# An antibody Fv against human transcription elongation factor 1 homolog

Target, human transcription elongation factor 1 homolog: MGRRKSKRKPPPKKKMTGTLETQFTCPFCNHEKSCDVKMDRARNTGVISCTVCLEEFQTPITYLSEPVDVYSDWIDACEAANQ

Starting Fv, with heavy (HC) and light (LC) chains each numbered sequentially: VH: EVQLVESGGGLVQPGGSLRLSCAASGFIFIHRWMNWVRQAPGKGLEWVGEIRSSSFSYTTHYAESVKGRFTISRDDSKNSLYLQMNSLKTEDTAVYYCARLLPGISEDGTLWHSFDPWGQGTTVTVSS VL: DIVMTQTPLSLSVTPGQPASISCKSSQSLLTDEGETYLNWVLQKPGQSPQRLIYEVSKLASGVPDRFSGSGSGTDFTLKISRVEAEDVGVYYCMQFLGGTTFGQGTKLEIK

All structures and effects on binding described here are computed predictions, not measurements.

## The heavy chain around target Glu56 and Phe57

The first mutant, HC I28T/R32K/P103A, is predicted to bind far more tightly than the start. HC Thr28 largely gives up the isoleucine's contact with target Phe28. HC Lys32 keeps the arginine's salt bridge to target Glu56 but not the one to Glu55, and HC Ala103 sits against target Gln58, whereas proline met Val47 and Glu56. These contacts do not readily explain so large a gain. All three changes are carried forward.

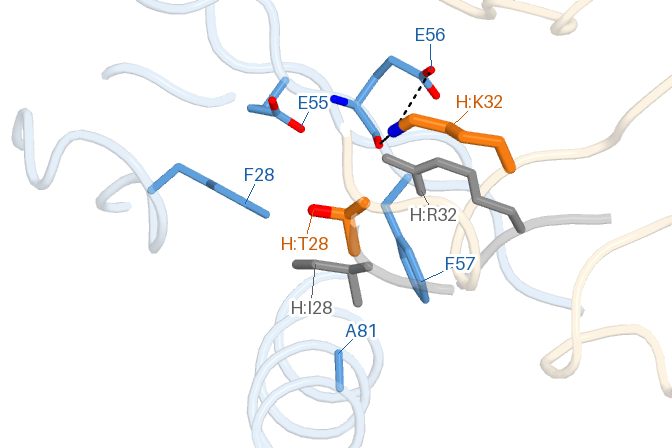
HC R32K/I28T near target Phe28, Glu55 and Glu56, with old side chains gray, new ones orange and target residues blue. Here and below, any dashes link polar atoms that lie close in one sampled model; the text counts only contacts that most of the models share.

HC H31F, a single change in CDR-H1, is a predicted gain and is kept. Histidine touches target Phe57, Ala77 and Cys78. Phenylalanine loses a hydrogen bond to the Ala77 backbone but also reaches target Phe28 and Trp74, suggesting that this hydrophobic patch suits a nonpolar ring.

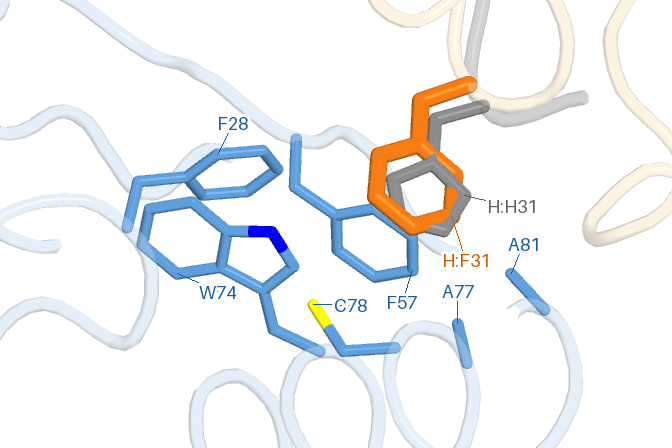
HC H31F among target Phe28, Phe57, Trp74, Ala77 and Cys78.

## CDR-H3 and the light chain along the target's strands

HC I30Y/G109Y with LC Y37Q is disfavored by the calculation relative to the best design so far. HC Tyr109 gains contacts with target Lys15, Met16, Val37 and Lys38. However, HC Tyr30 only grazes target Ala81, and LC Gln37 loses the tyrosine's hydrogen bond and packing with target Arg43. Those losses may outweigh the added surface.

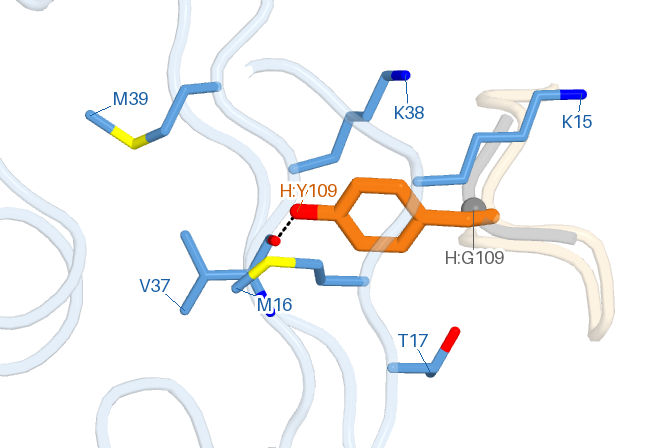
HC G109Y beside target Lys15, Met16, Val37 and Lys38.

HC G104Q/H113Y with LC F96L is predicted to be advantageous and becomes the best design so far. Three positions with little or no previous contact now engage. HC Gln104 hydrogen-bonds to the backbone of target Leu54, HC Tyr113 bonds to target Asp40 while lying against Arg43 and Val47, and the LC Leu96 backbone bonds to target Arg43. The added polar contacts probably help, though no single change can be credited.

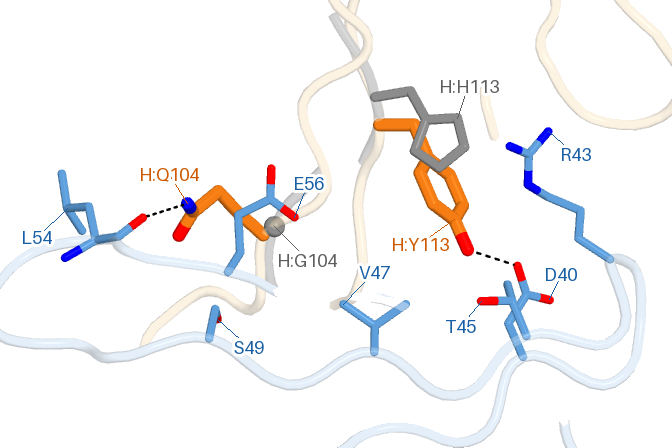
HC H113Y/G104Q with target Asp40, Arg43, Val47 and Leu54.

HC T28V/G109Q/L111Y gives a predicted loss. Lacking a hydroxyl, HC Val28 trades a hydrogen bond to target Glu55 for contact with Phe28. HC Gln109 reaches target Lys14 and Thr17 but loses the glycine's backbone bond to Lys38, while HC Tyr111 bonds to target Asp40 and leaves Val47. The salt bridge from LC Glu35 to target Lys38 also disappears, so a looser hold on that lysine may contribute.

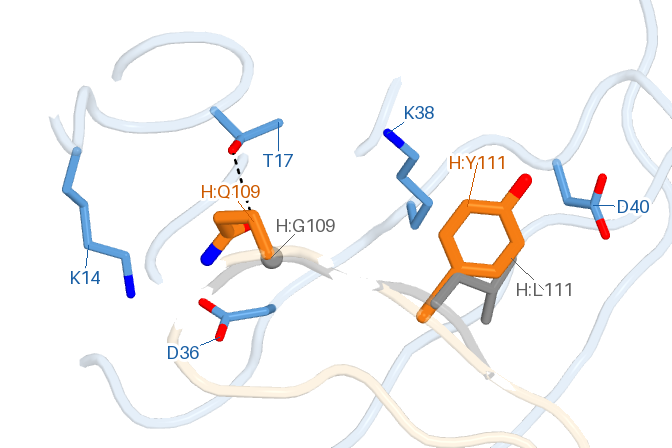
HC L111Y/G109Q near target Lys14, Thr17, Lys38 and Asp40, with the old binder overlaid on the new pose.

HC L102E/A103K with LC E35Y is predicted to bind much more weakly. HC Glu102 loses the leucine's faint contact with target Glu56, and HC Lys103 puts a charge beside target Val47 and Gln58 without forming a salt bridge. LC Tyr35 replaces the salt bridge to target Lys38 with a hydrogen bond and packing. Unpaired charges are a plausible cost.

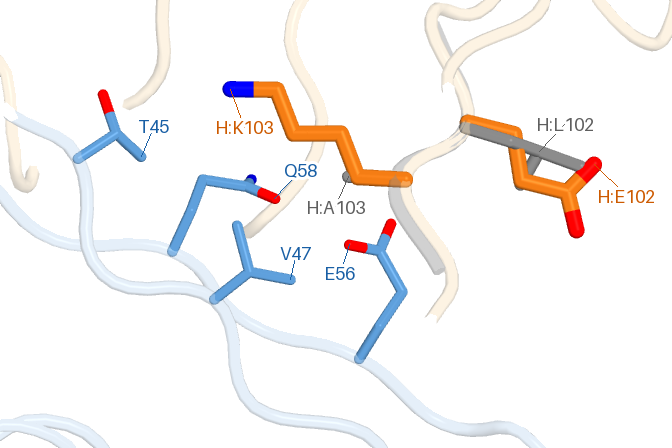
HC A103K/L102E near target Val47, Glu56 and Gln58, with the old binder overlaid on the new pose.

## Hydrophobic contacts and their polar rim

For HC F31L/F56H with LC L96S, the predicted loss is large. HC Leu31 retains target Phe57 and Ala77 but not Phe28, Trp74 or Cys78. HC His56 stays against target Gln58 to Pro60 and hydrogen-bonds to Thr45, and LC Ser96 preserves the backbone bond to target Arg43. Poorer filling of the hydrophobic patch is probably part of the cause.

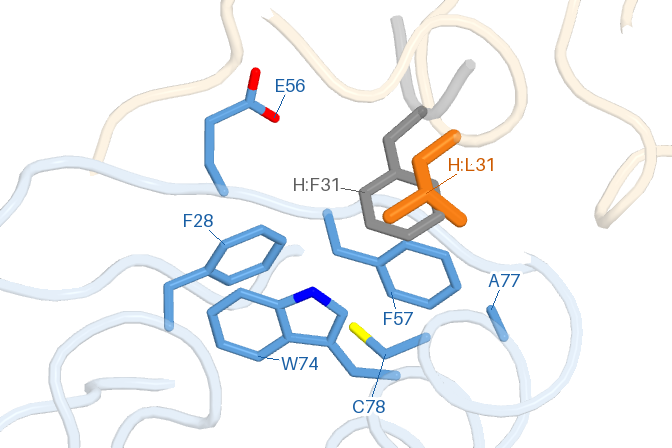
HC F31L facing target Phe28, Phe57, Trp74 and Cys78.

HC K32H/I105N with LC L96W is strongly disfavored by the calculation. HC His32 loses the salt bridge to target Glu56. HC Asn105 hydrogen-bonds to the backbone of target Asp36 and Val47, which may be poor compensation for the isoleucine's nonpolar contact with those residues and Val37. LC Trp96 keeps the backbone bond to target Arg43.

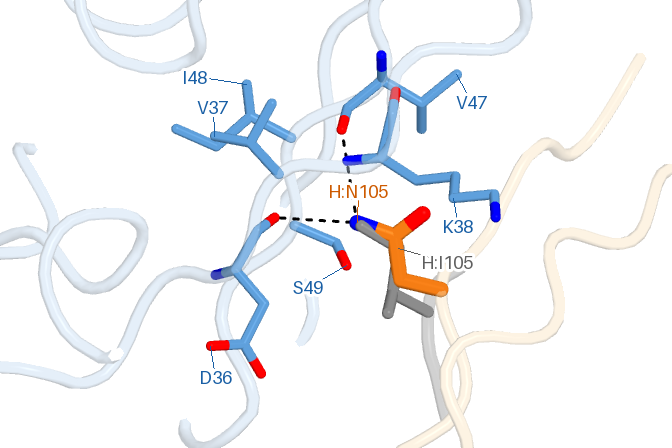
HC I105N against target Asp36, Val37, Lys38 and Val47.

HC W33Q is predicted to be tolerated, with no clear difference, and is not adopted. The tryptophan's contact with target Gln58 gives way to a hydrogen bond to Arg43, so the large ring appears dispensable.

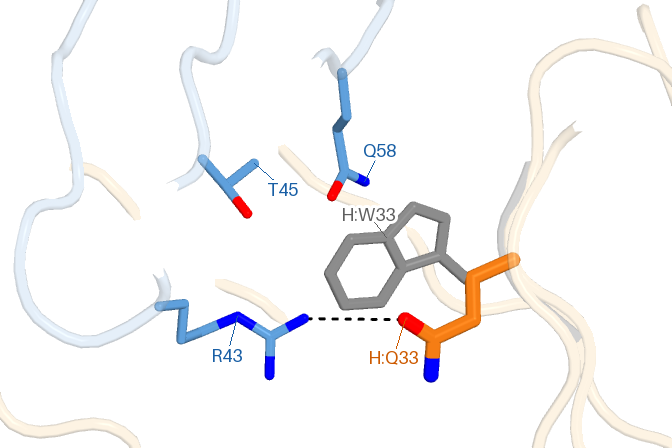
HC W33Q near target Arg43, Thr45 and Gln58.

HC T28R leaves predicted binding about the same, and threonine stays. Arginine turns the hydrogen bond to target Glu55 into a salt bridge and touches target Phe28. The cost of desolvating and ordering a long side chain may cancel the benefit.

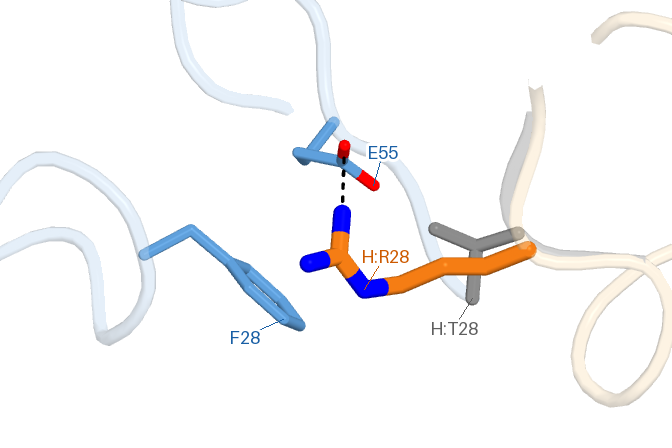
HC T28R beside target Phe28 and Glu55.

HC A103R/I105Y with LC Y37R is predicted to be severely damaging. The replaced residues fit against the target strands around Val47 and against Asp40 and Arg43. The mutant cannot be placed reliably on the target, so crowding or charge repulsion remains conjecture.

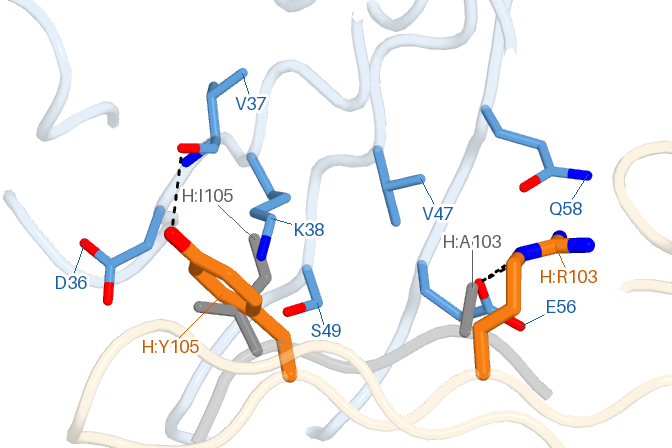
HC I105Y/A103R with target Lys38, Val47 and Gln58.

## CDR-H2 and the acidic residues of CDR-L1

HC F56M/I105L with LC E33I brings a large predicted loss. HC Met56 keeps target Thr59 and Pro60 but loses Thr45 and Gln58, and HC Leu105 no longer reaches target Val47. LC Ile33 removes a negative charge near target Asp40 and shifts from Arg41 to Lys38 and Asp40. Both heavy-chain changes preserve hydrophobicity, which suggests that shape matters too.

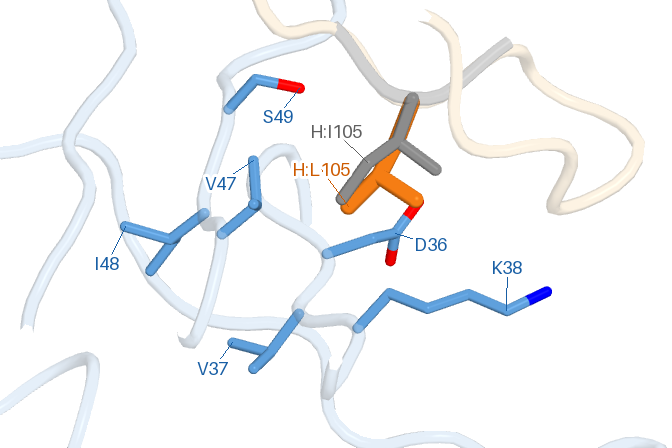
HC I105L alongside target Asp36, Val37, Lys38 and Val47.

HC F56K with LC E33V/E35D is predicted to bind more weakly. HC Lys56 forms a salt bridge to target Asp73 but keeps only Pro60 among the ring's partners, a likely source of the loss. LC Val33 touches target Gly18 instead of Arg41, and LC Asp35 maintains the salt bridge to target Lys38.

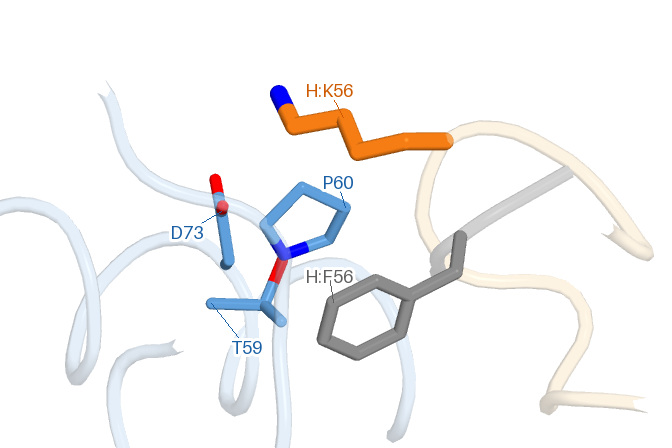
HC F56K near target Thr59, Pro60 and Asp73, with the old binder overlaid on the new pose.

HC F31L/S55P with LC E35D is slightly disfavored by the calculation. HC Leu31 again covers less of the hydrophobic patch, HC Pro55 firms up the serine's glancing contact with target Phe57, and LC Asp35 still pairs with target Lys38. Either these companions compensate, or the earlier mutant containing HC F31L owes much of its loss to its other changes.

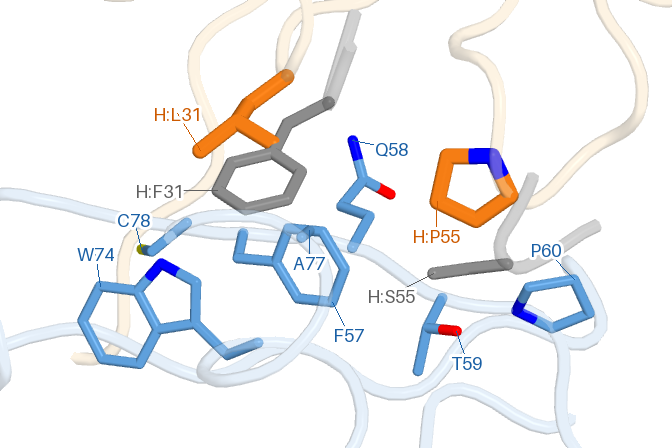
HC F31L/S55P near target Phe57, Pro60, Trp74 and Ala77.

## The whole interface

The best design overall carries HC I28T/H31F/R32K/P103A/G104Q/H113Y and LC F96L, and is predicted to bind far more tightly than the start.

Its sequence: VH: EVQLVESGGGLVQPGGSLRLSCAASGFTFIFKWMNWVRQAPGKGLEWVGEIRSSSFSYTTHYAESVKGRFTISRDDSKNSLYLQMNSLKTEDTAVYYCARLLAQISEDGTLWYSFDPWGQGTTVTVSS VL: DIVMTQTPLSLSVTPGQPASISCKSSQSLLTDEGETYLNWVLQKPGQSPQRLIYEVSKLASGVPDRFSGSGSGTDFTLKISRVEAEDVGVYYCMQLLGGTTFGQGTKLEIK

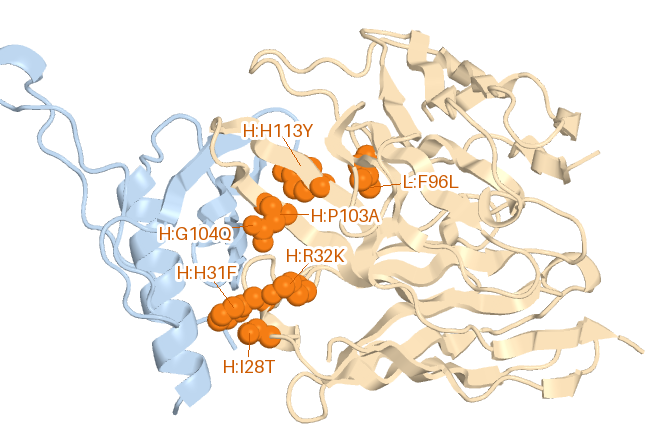
The final complex, with the target pale blue, the binder pale orange and side chains that differ from the start as orange spheres.

The predictions favor well-fitted nonpolar side chains at three sites: HC Phe31 in the patch around target Phe57 and Trp74, HC Phe56 over target Thr45 and Gln58 to Pro60, and HC Ile105 with HC Leu111 around target Lys38 and Val47. Only the benefit of HC Phe31 is isolated by a single change.

Around these sites, the favored design pairs HC Lys32 with target Glu56 and an acidic residue at LC position 35 with target Lys38. It hydrogen-bonds HC Tyr113 and LC Tyr37 to target Asp40, and HC Gln104 to the backbone of target Leu54, while HC Ala103 and HC Gly109 stay small. HC positions 28 and 33 allow some latitude. Judging from combined changes, the predictions disfavor long charged residues at HC position 103 and replacing the fitted nonpolar residues, even when a new hydrogen bond or salt bridge results.